User: The site is a mostly helical face of a HEAT repeat domain-containing protein from Corallococcus, where leucine and valine lie among charged side chains. How can a nanobody cover the greasy parts while satisfying the charges?

Target: MPRNKQEYGLNHADRVAEIERKFGRDQVEPVLAQLSQVSHPTDRLLGAIVFCAREGHVEEIAGLVSLANKDPTRLLNTATVKDERG

Starting nanobody: QVQLQESGGGLVQAGGSLRLSCTASGRISSILSMGWFRQAPGKDREFVAAISLIGDRTDNAGSVKGRFTISRDNAKNTVYLQMNSLKPEDTAVYYCAAGFGFRPRDESDVDYWGQGTQVTVSS

In silico complex, binder last:
Amino acid sequence: MPRNKQEYGLNHADRVAEIERKFGRDQVEPVLAQLSQVSHPTDRLLGAIVFCAREGHVEEIAGLVSLANKDPTRLLNTATVKDERG
Amino acid sequence: QVQLQESGGGLVQAGGSLRLSCTASGRISSILSMGWFRQAPGKDREFVAAISLIGDRTDNAGSVKGRFTISRDNAKNTVYLQMNSLKPEDTAVYYCAAGFGFRPRDESDVDYWGQGTQVTVSS
Repeated sequence: MPRNKQEYGLNHADRVAEIERKFGRDQVEPVLAQLSQVSHPTDRLLGAIVFCAREGHVEEIAGLVSLANKDPTRLLNTATVKDERG
Repeated sequence: QVQLQESGGGLVQAGGSLRLSCTASGRISSILSMGWFRQAPGKDREFVAAISLIGDRTDNAGSVKGRFTISRDNAKNTVYLQMNSLKPEDTAVYYCAAGFGFRPRDESDVDYWGQGTQVTVSS
């Protein structure tokens, strides 16, 4: 039975709330603007970007967007293993 | 998960060179960076160098800039620390580090540690 599994594939409203929690209210619009640059967005891929960025480290979003466009499978693997580790 | 194995430590005279290696195994596609920390006796563990596994960007601590170079072998999941112009102050246990971020400079940002390899620089 899986435990400590997080749902990083949040819908838009829950993703906005998570961005605010991790980076602050003033970062919501800048982060959403960066997420709009993902070529093939899904809730899972956009959620992985927000999940993998460290709390308080909004500067990591740009690199994660780039990874999502270049190698989305690697980003999803990172998110999955990070989530499993807890 | 991910396992890290260091090699290449040893005894060297001041002014000499050593090359450390660290090979990752396991779920290695999950890690986005690798690097090196070191701990001298009686001191806190400190950042030495890191490399992003995406884009090969590098970062070095100021105390080793110009003397140490981090690099990776694209085929082998291995990073290297080339240490030149070694000084007695470089004597420490060197730990391989890996993680889910791009360049962990802080010990708290490291997700996996190796066992460490001793480097001793004699005067």

Advisor: It starts by using all three binding loops. In CDR1, R27 forms a salt bridge with target E84, while residues 29 to 31 hydrogen-bond to target R74, N77 and T78. L32, with I54 of CDR2, covers target L67 and R74. CDR3 supplies F100 and F102 as hydrophobic contacts, D109 facing target R54, and D111 and Y112 at target R85.

Numbering runs sequentially along each chain, without an antibody scheme. All structures and binding effects here are computed, and none is measured.

User: The first round mutates the binder's CDR3. Is P104I predicted to bind more tightly or more loosely than the start?

Advisor: More tightly, so it becomes the running best. Neither proline nor isoleucine keeps a lasting contact with the target, so contacts don't explain the gain. Removing proline's backbone constraint may let the loop settle differently.

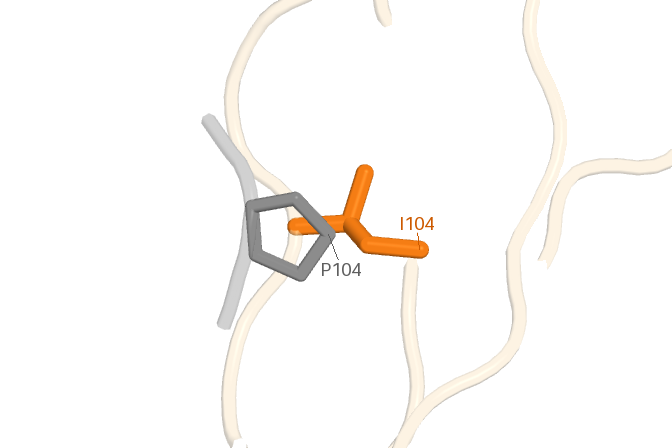
P104I, with no target residue near enough to draw; close-ups show old side chains in gray, new ones in orange and target residues in blue. Only one of the repeated predictions is pictured each time, with dashes for its possible hydrogen bonds; the text goes by what most predictions agree on, which may be fewer bonds.

User: Is F100L, also in CDR3, predicted to be the better binder?

Advisor: No, it is predicted to be far worse, and is dropped. Phenylalanine lies across target T78, V81, K82 and R85. The smaller leucine keeps the first three but no longer reaches R85, which may be costly in this version of the binder.

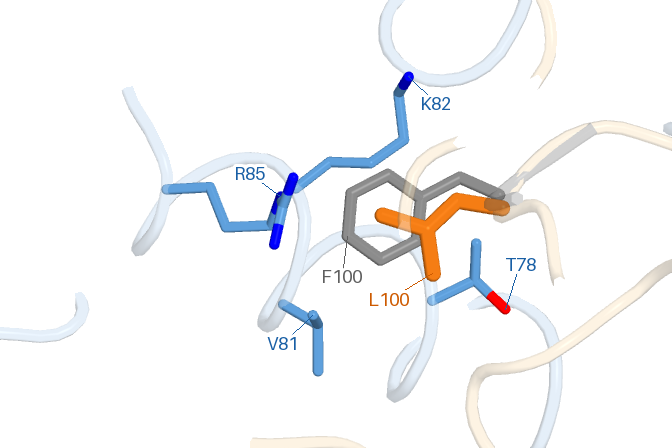
F100L with target T78, V81, K82 and R85.

User: Would S30I+L53Y+F102L+D111E, spanning all three loops, improve the binder?

Advisor: Probably not; it looks far worse, and is discarded. Beforehand, S30 hydrogen-bonds through the backbone to target T78, L53 grazes R74, F102 covers G63, L64 and L67, and D111 has a backbone hydrogen bond to R85. The variant cannot be placed reliably, so its contacts are unknown and no single mutation can be blamed.

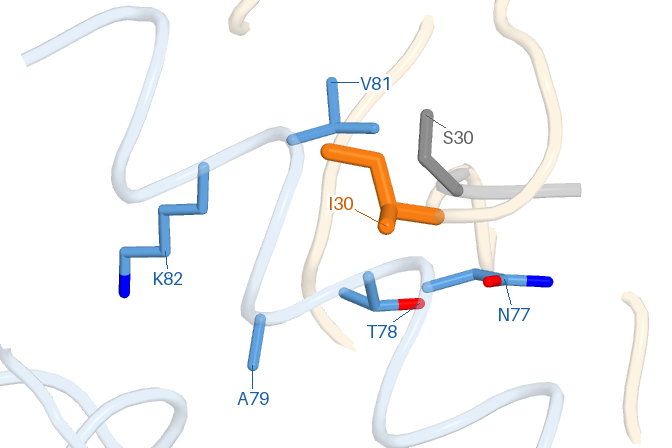
S30I with target N77, T78, A79, V81 and K82, the variant overlaid on the earlier design's pose.

User: Is predicted binding worse or better with S108Y in CDR3?

Advisor: Neither; it is about the same, so serine stays. Serine only brushes target R54, and tyrosine finds no stable partner. A larger side chain seems to offer little here.

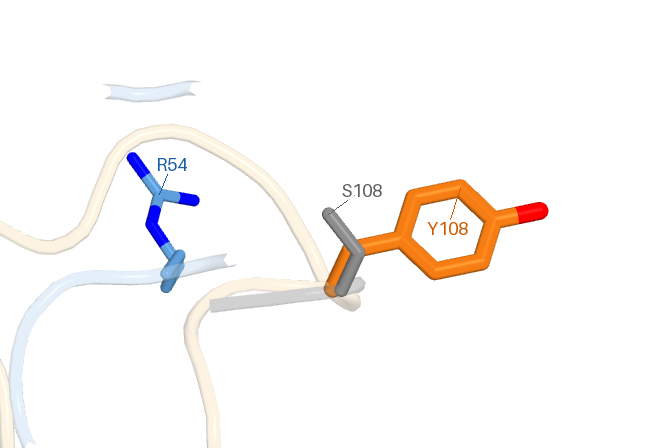
S108Y with target R54.

User: Does S29D+G55N+F100L+F102L bind more tightly or more loosely in the model?

Advisor: More tightly, and all four mutations enter the running best. D29 keeps the hydrogen bond to target N77 and rests against it, but loses the backbone bond to R74. Position 55, in CDR2, stays out of contact. L100 again gives up target R85, and L102 holds G63 and L64 while releasing L67.

These contacts don't readily explain the gain, and no one mutation earns the credit. Since F100L alone is predicted to be far worse, its effect apparently depends on the accompanying changes, or is outweighed by them.

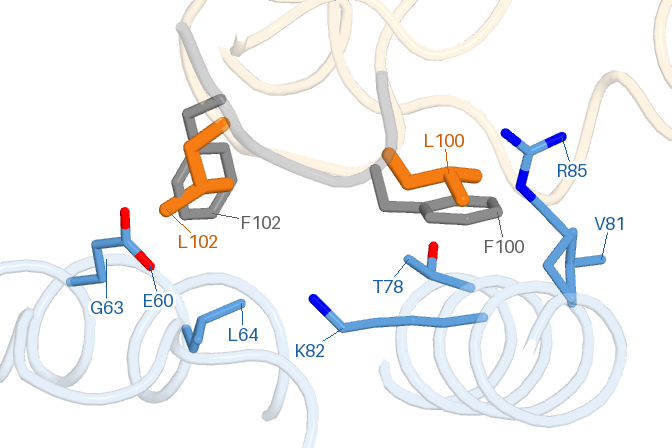
F100L and F102L with target E60, G63, L64, T78, V81, K82 and R85.

User: Is L102A predicted to be the better binder?

Advisor: No, far worse, so leucine stays. Leucine sits against target G63 and L64, and alanine loses both. Glycine leaves an open spot on a helix surface, and a methyl group is probably too short to fill it.

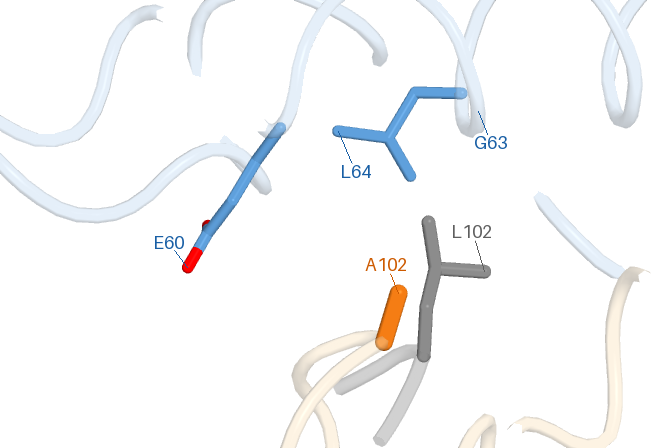
L102A with target E60, G63 and L64.

User: Would D29E+I31V+L53D+D111S improve the binder?

Advisor: Probably not; it looks far worse, and none of it is kept. E29 touches target N77 without the hydrogen bond, and V31 preserves the backbone bond to R74. D53 gains a salt bridge to R74, but S111 gives up the backbone bond and salt bridge that D111 makes with R85 in the running best.

Elsewhere, binder L102 picks up target E60, while L32 loses R74 and L100 loses T78. The new charge pair evidently cannot offset the combined losses.

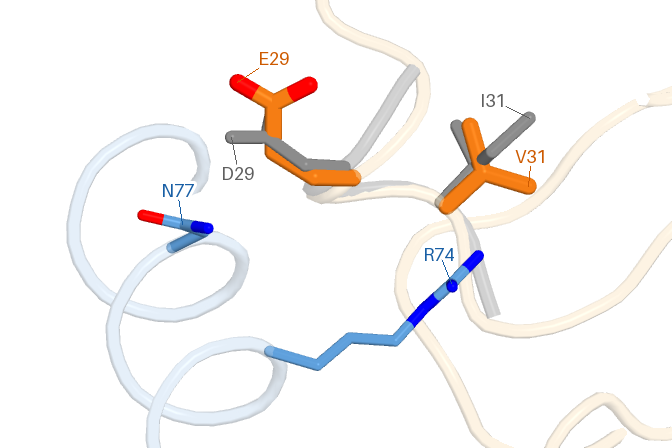
D29E and I31V with target R74 and N77.

User: Is predicted binding worse or better with D29T+S30K+I31R+L53P?

Advisor: Much worse, so the running best stands. The original residues hydrogen-bond to target N77, T78 and R74, with L53 just skimming R74. No trustworthy binding arrangement emerges for the variant. Added positive charge near R74 could be unfavorable, as could proline in CDR2, but this round cannot separate them.

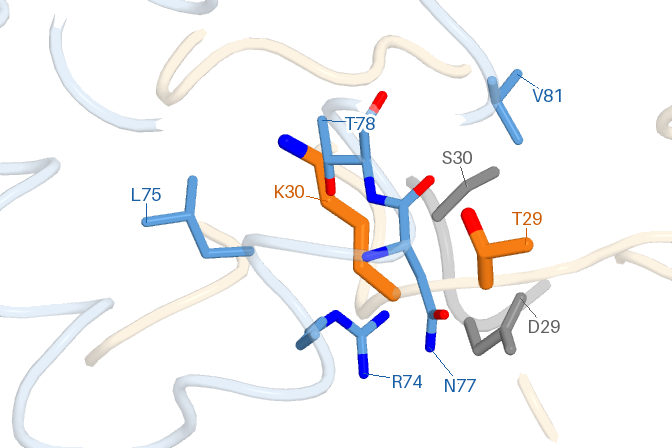
S30K and D29T with target R74, L75, N77, T78 and V81, the variant overlaid on the earlier design's pose.

User: Is L102E expected to bind more tightly or more loosely?

Advisor: More loosely, and it is set aside. Glutamate loses leucine's contact with target L64 and only grazes G63. A carboxylate is costly to strip of water, so it likely suits this nonpolar patch poorly, especially with target E60 nearby.

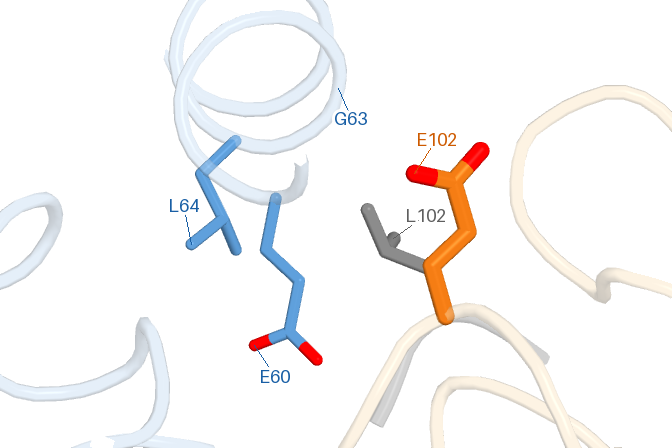
L102E with target E60, G63 and L64.

User: Is D111E on its own predicted to be the better binder?

Advisor: No, it is predicted to be far worse, so aspartate remains. Glutamate still forms the salt bridge with target R85 and lies against it, but the backbone hydrogen bond disappears. Binder Y112 also loses R85, and L100 loses T78. The extra methylene seems to preserve the charge pair at the expense of the surrounding fit.

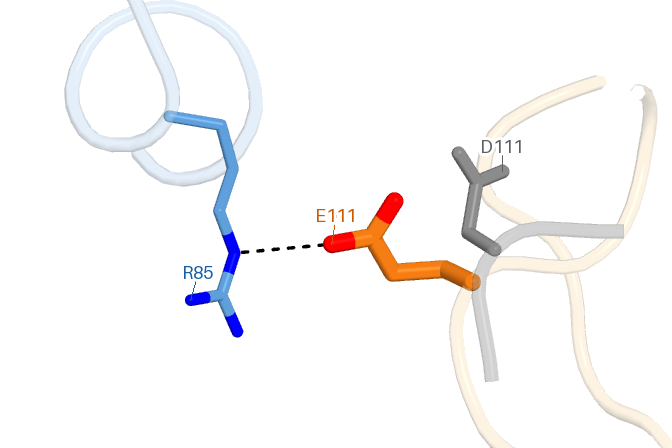
D111E with target R85.

User: Would S30V in CDR1 improve the binder?

Advisor: Probably not; it looks worse, and serine is retained. Valine keeps the backbone bond to target T78 and the contact with V81, and adds nonpolar contact with N77 and T78. Binder D29 gains a backbone bond to R74, but R27 loses its salt bridge with E84. The branched side chain may shift the loop, trading that pair for less useful contacts.

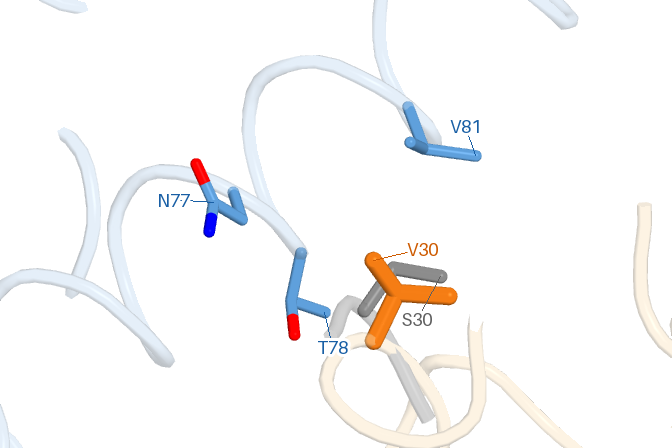
S30V with target N77, T78 and V81.

User: Is predicted binding worse or better with R27H+D29G+L102M+Y112F?

Advisor: Far worse, and nothing carries forward. H27 touches target N77 and V81 but lacks the E84 salt bridge. G29 loses the hydrogen bond to N77, and M102 leaves L64 and hardly meets G63. F112 still lies against R85, and binder S30 gains contact with N77. Several interactions weaken together, so their shares are unclear.

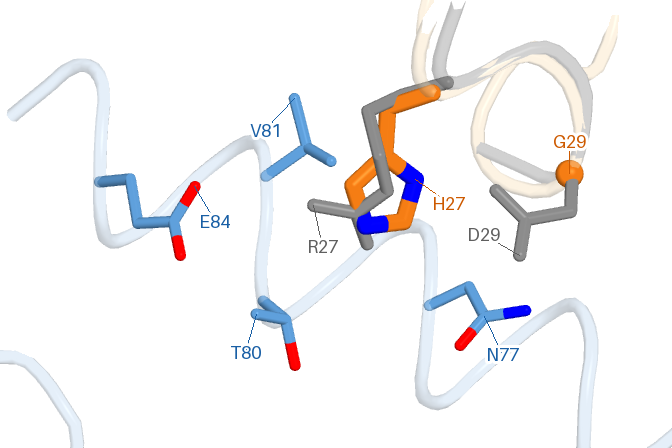
R27H and D29G with target N77, T80, V81 and E84.

User: Does I31Y in CDR1 bind more tightly or more loosely in the model?

Advisor: More loosely, so it is not adopted. Both residues make the same backbone hydrogen bond to target R74, leaving the drop unexplained by contacts. The bulky ring may be harder for the loop to accommodate.

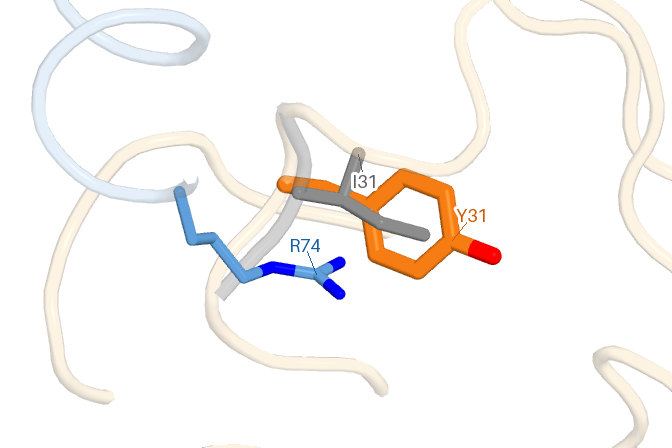
I31Y with target R74.

User: Is R27I predicted to be the better binder?

Advisor: No, it is predicted to be worse, and arginine stays. Arginine lies along target V81 and pairs with E84, whereas isoleucine has no charge and scarcely reaches V81. Binder D29 gains a backbone bond to R74, apparently without compensating. Both length and positive charge seem useful here.

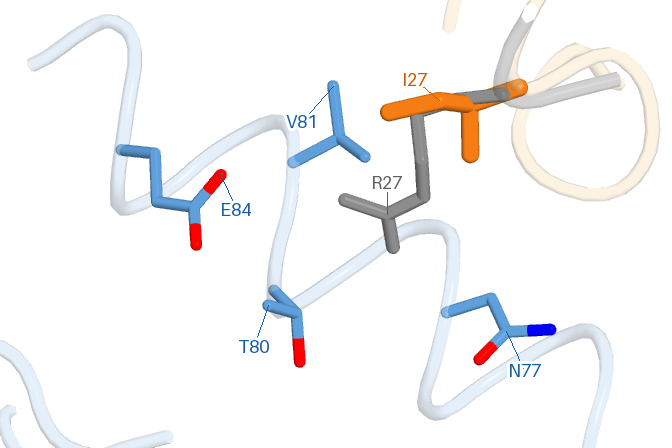
R27I with target N77, T80, V81 and E84.

User: Would G101N in CDR3 improve the binder?

Advisor: Probably, yes; predicted binding is better, and it joins the running best. Glycine makes no persistent contact, while asparagine rests against target R54 and hydrogen-bonds to K82. Binder S30 also gains contact with N77. A neutral amide plausibly suits this gap because it can accept a hydrogen bond without adding positive charge between basic residues.

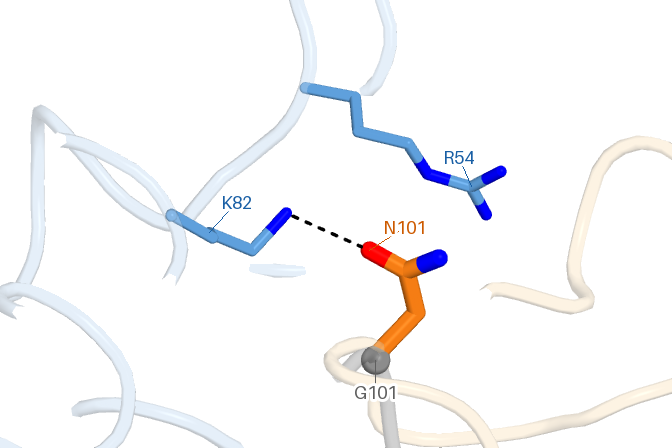
G101N with target R54 and K82.

User: Is predicted binding worse or better with I31L?

Advisor: Neither; it is essentially unchanged, so isoleucine remains. The backbone bond to target R74 persists. Together with the tyrosine result, this suggests that position 31 binds through its main chain and tolerates an aliphatic side chain of similar size.

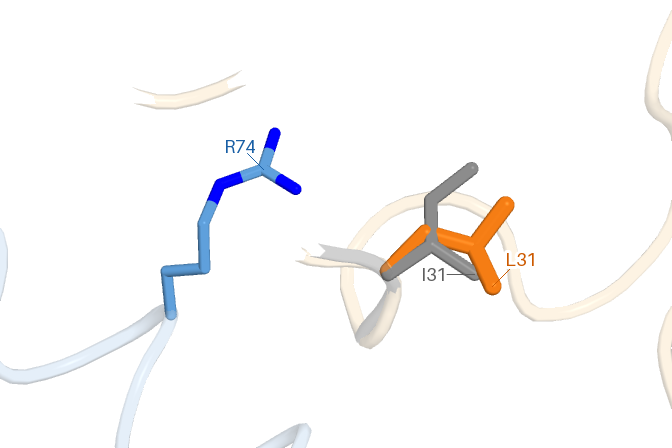
I31L with target R74.

User: Is D109N in CDR3 expected to bind more tightly or more loosely?

Advisor: Much more loosely, so it is dropped. Asparagine still touches target R54 and hydrogen-bonds to it, but the salt bridge is gone. Because the two side chains are almost the same shape, the negative charge is probably what matters.

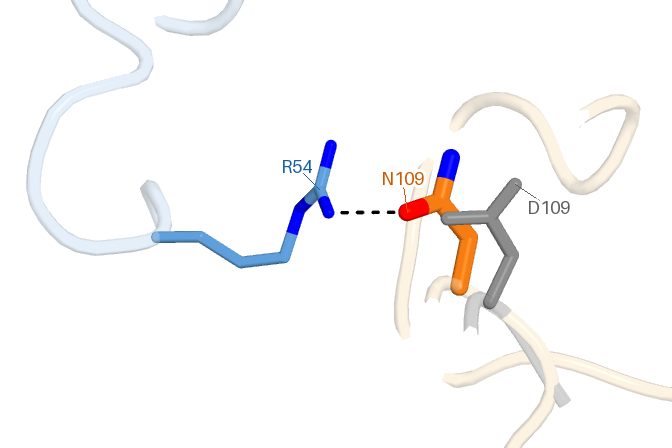
D109N with target R54.

User: Is D29P+L102F+D109N+Y112I predicted to be the better binder?

Advisor: No, far worse, and the running best is unchanged. In that design, D29 touches target N77, L102 covers E60, G63 and L64, D109 pairs with R54, and Y112 leans on R85. The variant's placement is too uncertain to give new contacts. D109N is damaging alone and may contribute, but the others cannot be judged individually.

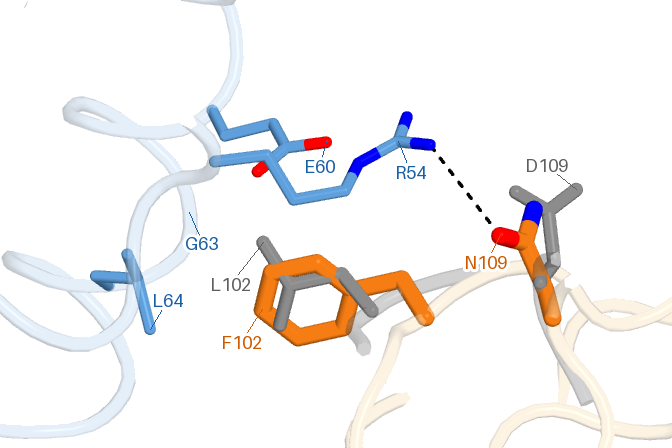
L102F and D109N with target R54, E60, G63 and L64, in close-up.

User: Which design is best overall?

Advisor: The one carrying S29D+G55N+F100L+G101N+F102L+P104I. It is predicted to bind far better than the start, with a confidently modelled interface.

Final nanobody: QVQLQESGGGLVQAGGSLRLSCTASGRIDSILSMGWFRQAPGKDREFVAAISLINDRTDNAGSVKGRFTISRDNAKNTVYLQMNSLKPEDTAVYYCAAGLNLRIRDESDVDYWGQGTQVTVSS

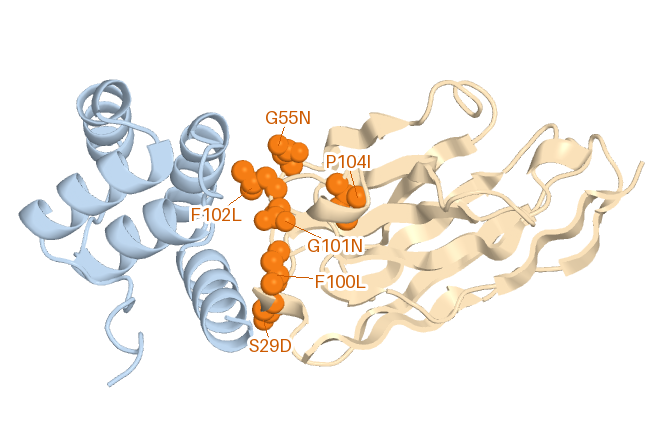
The whole final complex, with the target pale blue, the binder pale orange and side chains that differ from the start as orange spheres.

User: What does this target want from a binder?

Advisor: The predictions favor well-placed charges around a hydrophobic center: arginine at binder position 27 for target E84, aspartate at 109 for R54, and aspartate specifically at 111 for R85. An amide at 101 bridges target R54 and K82.

Position 102 favors a sizeable nonpolar side chain over target G63 and L64. In the best model, binder L32 and I54 cover L67, L100 covers T78, V81 and K82, and Y112 meets R85, though leucine at 100 succeeds only alongside other mutations. CDR1 makes backbone bonds to target R74 and T78, and does best with serine at 30 and isoleucine or leucine at 31.

The predictions argue against removing the charge at 27 or 109, lengthening 111, placing alanine or glutamate at 102, and introducing valine at 30 or tyrosine at 31. They also suggest that a new contact is worth little if it displaces established ones.